A binder at this site on the ribosomal subunit interface protein has to satisfy several kinds of chemistry within a small area. The target offers a strand in which polar and hydrophobic side chains alternate, a short loop bearing acidic residues, and a helix with both aliphatic and amide groups. Hydrophobic surface is rewarding to bury, but any polar group buried along with it gives up its water and needs a new partner. The binder examined here is a nanobody of 125 residues. Nothing has been tested at the bench, and all structures and effects on binding are a model's predictions.

The target sequence is: MNVQIQTVHFDADSKLIDHVNKKIQKLNTFYDRIVSVDVFLKLDNIAHQIKDKIAEIKVRVPRQDLFVKHESKSFEESFDLAFDSLVAQIKKQKEKKFQ

The starting nanobody sequence is: QVQLVESGGGSVQAGGSLRLSCVASGDTSSINTMGWFRQAPGKEREGVAALITGNGKTYYADSVKGRFTVSLDNAKNTVYLQMNSLKPEDTALYYCAATNIQISDKIQKALFQYWGQGTQVTVSA

Residues are numbered sequentially along each chain, with no antibody numbering scheme. The starting design meets the target through its CDR3 loop, which reaches the strand from Asn2 to Thr7, the loop from Phe10 to Asp13, and the helix carrying Ser14, Ile17 and Asn21. Each trial makes a replacement in the best design so far and is judged against that design.

The first trial, K106F, is predicted to diminish binding greatly. The nanobody's Lys106 forms a salt bridge with Asp11 in the target's loop, whereas the phenylalanine variant cannot be placed reliably on the target. An aromatic ring offers a carboxylate neither positive charge nor a hydrogen bond donor, so the lost charge pairing is the likely cause.

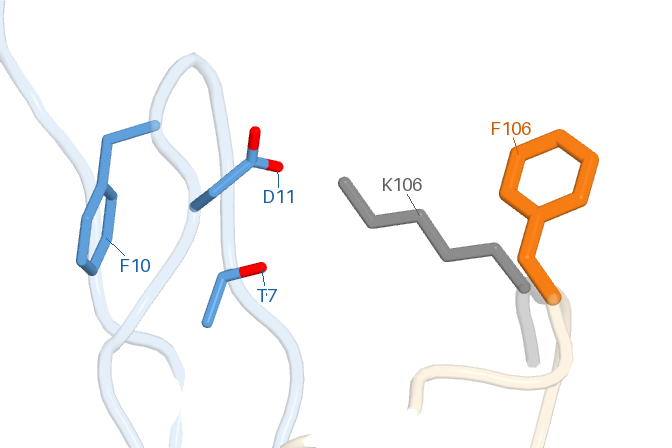
The K106F replacement near target residues Thr7, Phe10 and Asp11, with the old side chain in gray, the new one in orange and the target's residues in blue. Here and below, any dashes link polar atoms that lie close in one sampled model; the text counts only contacts that most of the models share.

I101K is also predicted to diminish binding by a wide margin. The binder's Ile101 rests against Gln4 and Ile5 of the target strand and Asn21 of the helix. With lysine, the model finds no convincing arrangement of the complex. A compact hydrocarbon suits this spot between strand and helix, where a charged amine would probably lose water without finding an acidic partner.

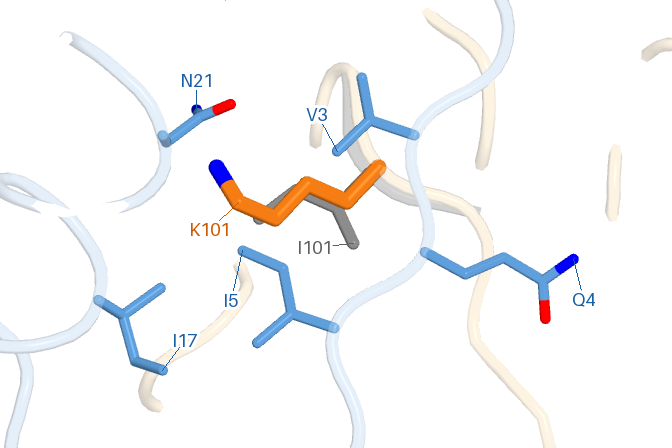
The I101K variant laid onto the earlier design's pose, beside target residues Val3, Gln4, Ile5, Ile17 and Asn21.

A large drop in binding is predicted for N100P. The amide of the binder's Asn100 hydrogen bonds to the target's Asn21, and the proline variant has no dependable bound structure. Proline removes that amide, but it also lacks a backbone NH and restricts the chain's conformation, which may disturb the path of CDR3.

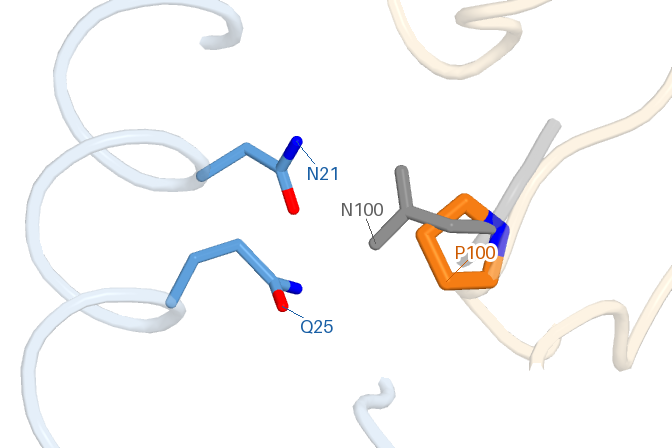
The N100P replacement near target residues Asn21 and Gln25.

N100S, at the same position, is predicted to diminish binding, though less severely. Serine only grazes the target's Val3 and Asn21, and the hydrogen bond to Asn21 disappears. The binder's Lys106 gains a hydrogen bond to the backbone of target Phe10, which does not make up the difference. Serine may be too small to hold this part of the loop in place.

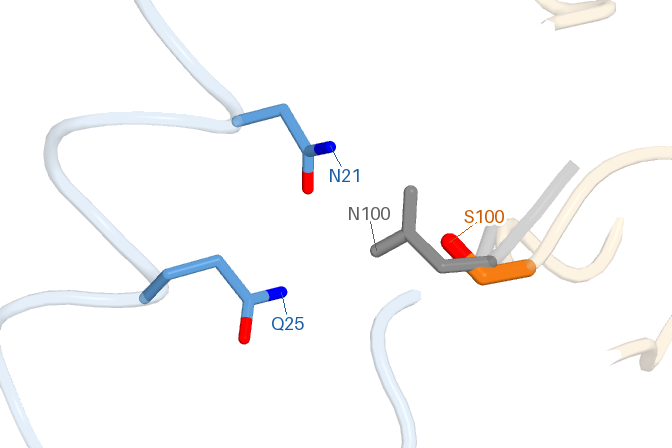
The N100S replacement with target residues Asn21 and Gln25.

The next trial, D105Y, is predicted to diminish binding. The binder's Asp105 makes only glancing contact with the target's Gln6, whereas tyrosine lies against it, and the neighbouring Ser104 gains a hydrogen bond to the same glutamine. These added contacts do not explain the decline. One possibility is that the small, charged aspartate suits the loop's conformation better than a bulky ring.

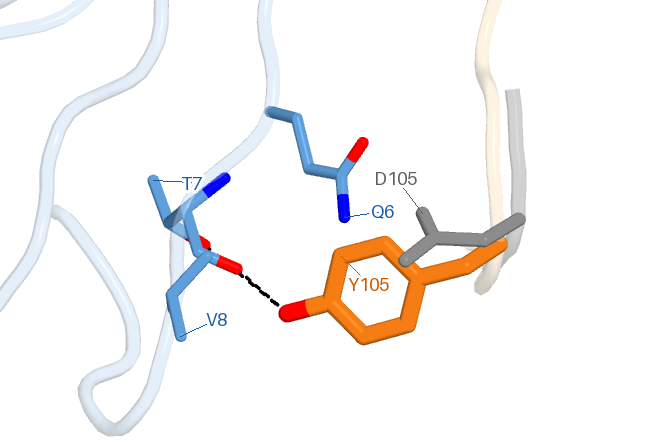
The D105Y replacement beside target residues Gln6, Thr7 and Val8.

With S104T, predicted binding is essentially unchanged. The binder's Ser104 just brushes Gln4 and Gln6 on the target strand. Threonine, with its extra methyl group, settles against Gln4, but the binder's Gln108 loses its hydrogen bond to target Thr7. The gain and the loss may roughly cancel, and the starting design remains the best so far.

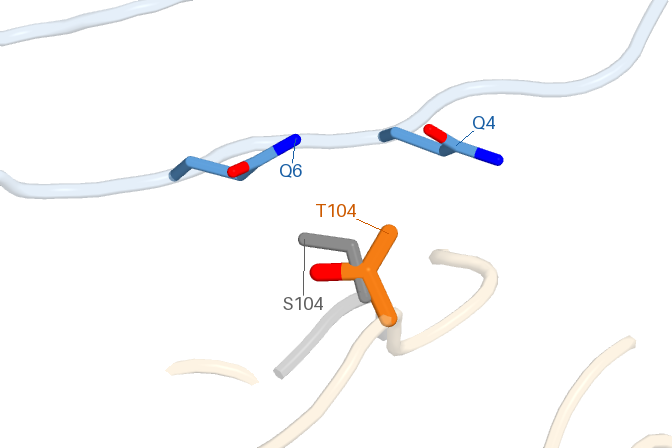
The S104T replacement with target residues Gln4 and Gln6.

L111T is predicted to diminish binding sharply. The binder's Leu111 lies against the target's Ile5 and Ile17, a hydrophobic patch shared between strand and helix. The threonine variant yields no trustworthy complex. Being shorter and partly polar, threonine would presumably leave the patch poorly covered and bring a hydroxyl among side chains that cannot hydrogen bond to it.

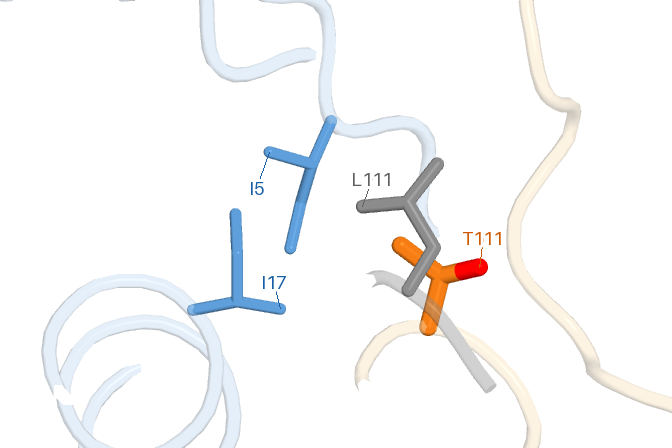
The L111T replacement facing target residues Ile5 and Ile17.

For A110I, the prediction is again greatly diminished binding. The methyl group of the binder's Ala110 sits against Asp13 and Ser14, where the target's loop enters the helix. With isoleucine, the position of the nanobody becomes uncertain. The two chains seem to approach too closely here to admit a large branched side chain.

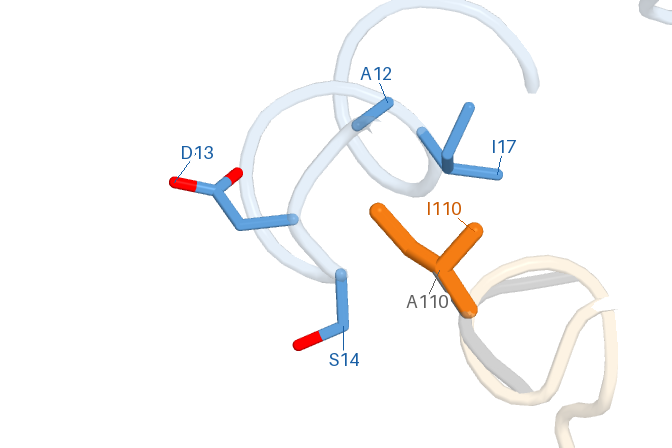
The A110I variant laid onto the earlier design's pose, near target residues Ala12, Asp13, Ser14 and Ile17.

S104A is predicted to boost binding. Where the binder's serine only skimmed the target's Gln4 and Gln6, alanine nestles against Gln6. The serine hydroxyl made no hydrogen bond to the target, so removing it plausibly spares the cost of drying a polar group and allows a closer fit. The replacement is kept, and this variant becomes the best design so far.

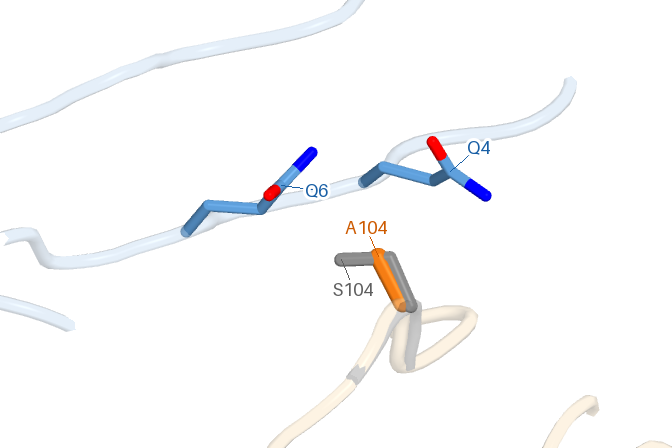
The S104A replacement with target residues Gln4 and Gln6.

I101R, made on this new background, is predicted to diminish binding heavily. The binder gives up the isoleucine that fitted against the target's Gln4, Ile5 and Asn21, and no credible bound arrangement emerges. Arginine thus behaves as lysine did, which suggests that a long, positively charged side chain is ill suited to this partly hydrophobic spot.

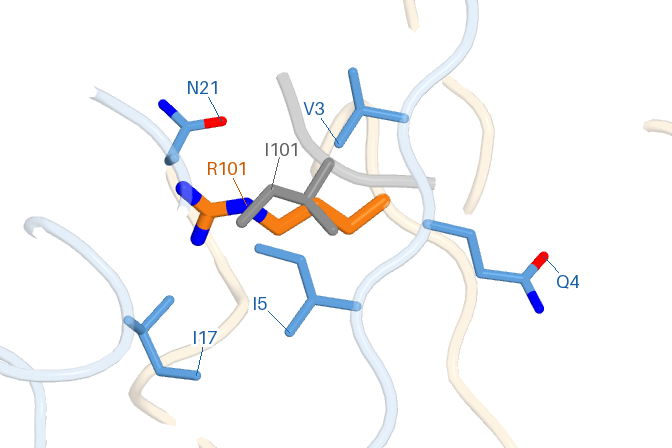
The I101R replacement among target residues Val3, Gln4, Ile5, Ile17 and Asn21.

L111F is predicted to boost binding greatly. The binder's new phenylalanine keeps leucine's contacts with the target's Ile5 and Ile17 and extends to Thr7. Elsewhere in CDR3, Ile101 loses its contact with target Gln4, while Gln102 gains hydrogen bonds to Asn2 and Gln4 and a backbone-to-backbone hydrogen bond with Ile5. The broader ring appears to cover the hydrophobic patch more fully and to seat the loop better along the strand. The best design so far now carries S104A + L111F.

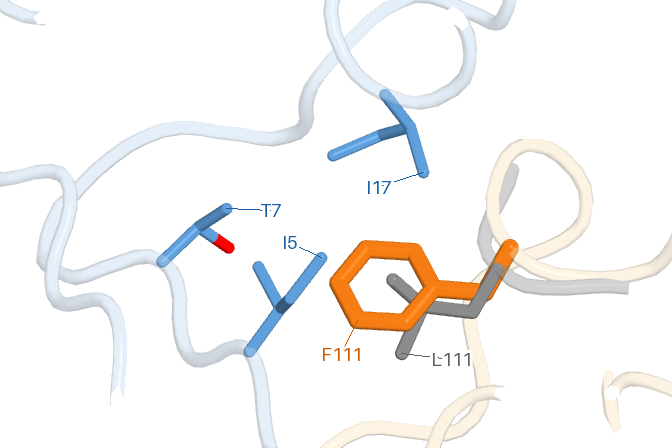
The L111F replacement against target residues Ile5, Thr7 and Ile17.

N100W is predicted to diminish binding steeply. Like the binder's asparagine, tryptophan hydrogen bonds to the target's Asn21, and it also leans against that residue. However, the main-chain bond between binder Gln102 and target Ile5 is lost. The bulky indole may shift the loop away from the strand, and a hydrogen bond to Asn21 is evidently no guarantee of a good fit.

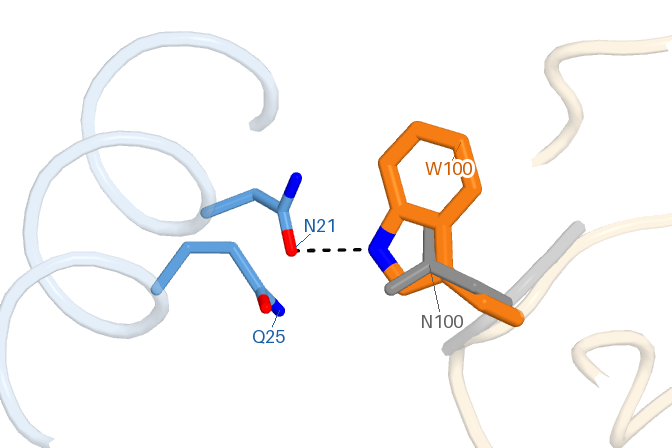
The N100W replacement near target residues Asn21 and Gln25.

Shortening an amide side chain by one methylene, Q108N is predicted to diminish binding. The binder's Gln108 hydrogen bonds to the target's Thr7 and to the backbone of Ala12, but asparagine makes only marginal contact with Ala12. Binder Asp105 and Lys106 also lose hydrogen bonds to target Gln6 and Thr7, respectively, and Gln102 loses its backbone bond with Ile5. Since the functional group is the same, reach is probably what matters.

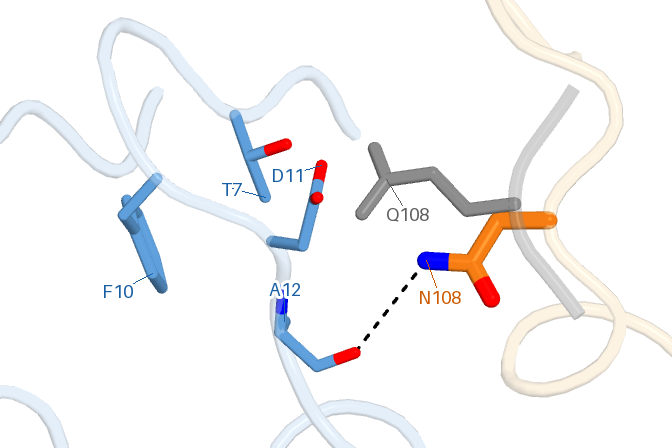
The Q108N replacement with target residues Thr7, Phe10, Asp11 and Ala12.

Predicted binding is diminished by A110P as well. Proline preserves the contacts that the binder's alanine makes with the target's Asp13 and Ser14. The losses lie elsewhere, as binder Gln102, Lys106 and Gln108 give up hydrogen bonds to the backbone of target Ile5, Phe10 and Ala12, respectively. The ring seems compact enough to be accommodated, but its extra bulk and rigidity may move the rest of CDR3.

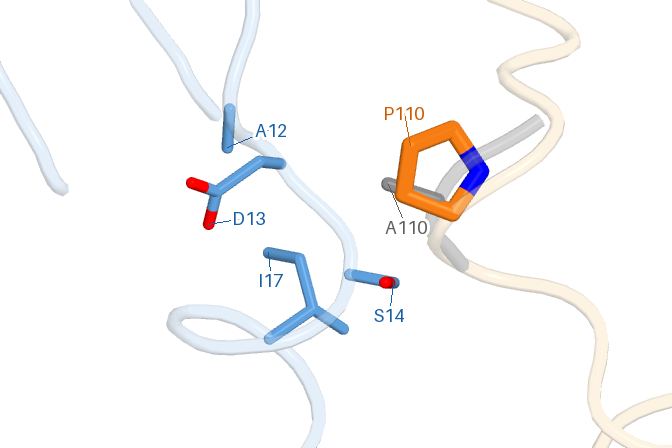
The A110P replacement beside target residues Ala12, Asp13, Ser14 and Ile17.

A104N is predicted to diminish binding substantially. In the best design so far, the binder's Ala104 touches both Gln4 and Gln6 of the target. Asparagine retains these contacts and adds a hydrogen bond to Gln6, but binder Asp105 loses its own bond to that residue, and Gln102 loses its backbone bond with Ile5. The larger polar side chain may both compete for Gln6 and hold the loop off the strand.

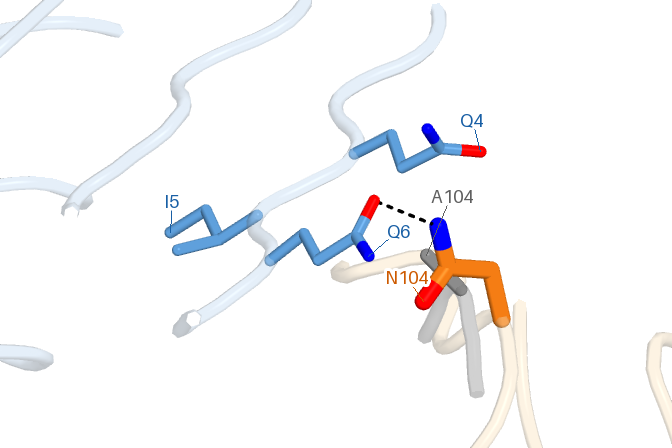
The A104N replacement with target residues Gln4, Ile5 and Gln6.

N100T is predicted to leave binding about the same, and the binder's asparagine is retained. Threonine forfeits the hydrogen bond to the target's Asn21 and only lightly touches Val3 and Asn21, so that bond appears dispensable in this design. Serine made similar contacts yet fared worse, a difference the contacts do not explain. Threonine's branched shape might support the loop better, but the two were also tried on different backgrounds.

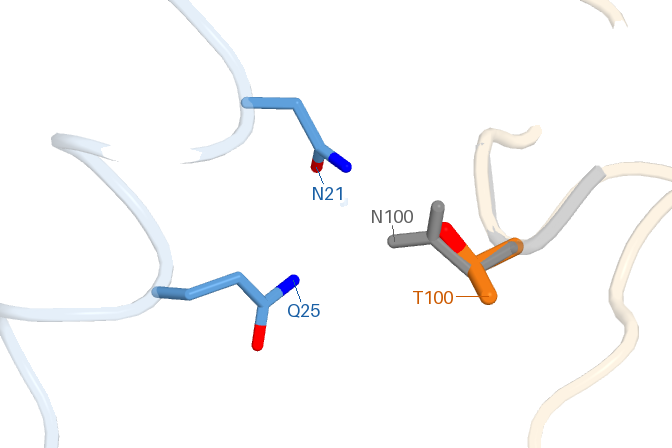
The N100T replacement near target residues Asn21 and Gln25.

A110V is predicted to diminish binding by a large amount. Whereas the binder's alanine meets the target's Asp13 and Ser14, valine meets Ser14 and Ile17. Binder Gln102 loses its hydrogen bonds to target Asn2 and Gln4, together with its backbone bond to Ile5. As with isoleucine, a branched side chain probably crowds this position, displacing the loop at a cost that the new hydrophobic contact cannot repay.

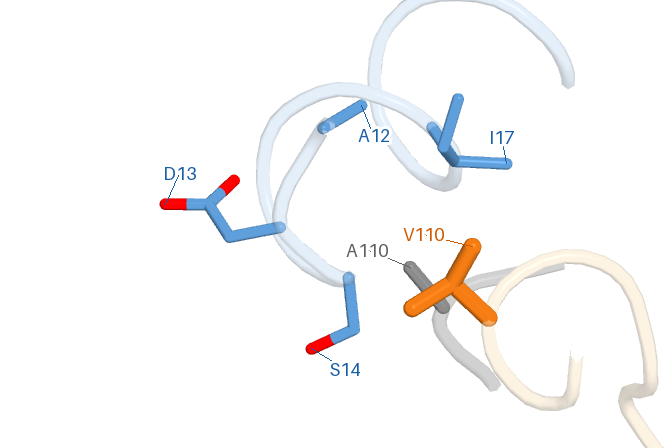
The A110V replacement beside target residues Ala12, Asp13, Ser14 and Ile17.

The best design overall carries S104A + L111F. It is predicted to bind far better than the starting nanobody, and its interface is modelled with confidence.

Its sequence is: QVQLVESGGGSVQAGGSLRLSCVASGDTSSINTMGWFRQAPGKEREGVAALITGNGKTYYADSVKGRFTVSLDNAKNTVYLQMNSLKPEDTALYYCAATNIQIADKIQKAFFQYWGQGTQVTVSA

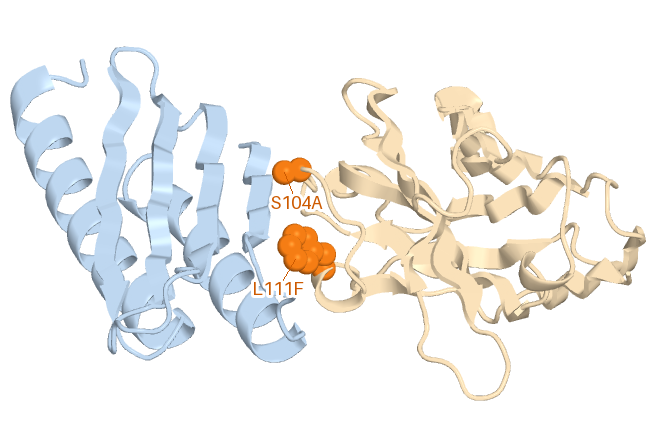
The final complex, with the target in pale blue, the nanobody in pale orange and the side chains that differ from the start as orange spheres.

The predictions favor a binder whose CDR3 lies closely along the target's strand, anchored by hydrophobic side chains. A broad aromatic residue at binder position 111 covers the target's Ile5, Thr7 and Ile17, and isoleucine at 101 fits against Ile5 and Asn21. Between them in the sequence, Gln102 pairs its backbone with target Val3 and Ile5 and hydrogen bonds to Asn2 and Gln4. This residue was never replaced, but every later variant with diminished predicted binding after L111F lost its bond to Ile5.

The favored polar residues have both the right chemistry and the right length. The binder's Lys106 pairs with the target's Asp11, Gln108 reaches Thr7 and the Ala12 backbone, and Asp105 hydrogen bonds to Gln6. Position 100, beside target Asn21, accepts a modest polar side chain such as asparagine or threonine. At 104 and 110, where the chains appear to come close, alanine does best among the residues tried.

The predictions argue against positive charge at binder position 101, a small polar residue at 111, an aromatic ring at 100, 105 or 106, and a shorter amide at 108. They also disfavor serine at 100, proline at 100 or 110, branched side chains at 110 and asparagine at 104. A new contact at one position seems worth having only if the rest of the loop can keep its place on the target.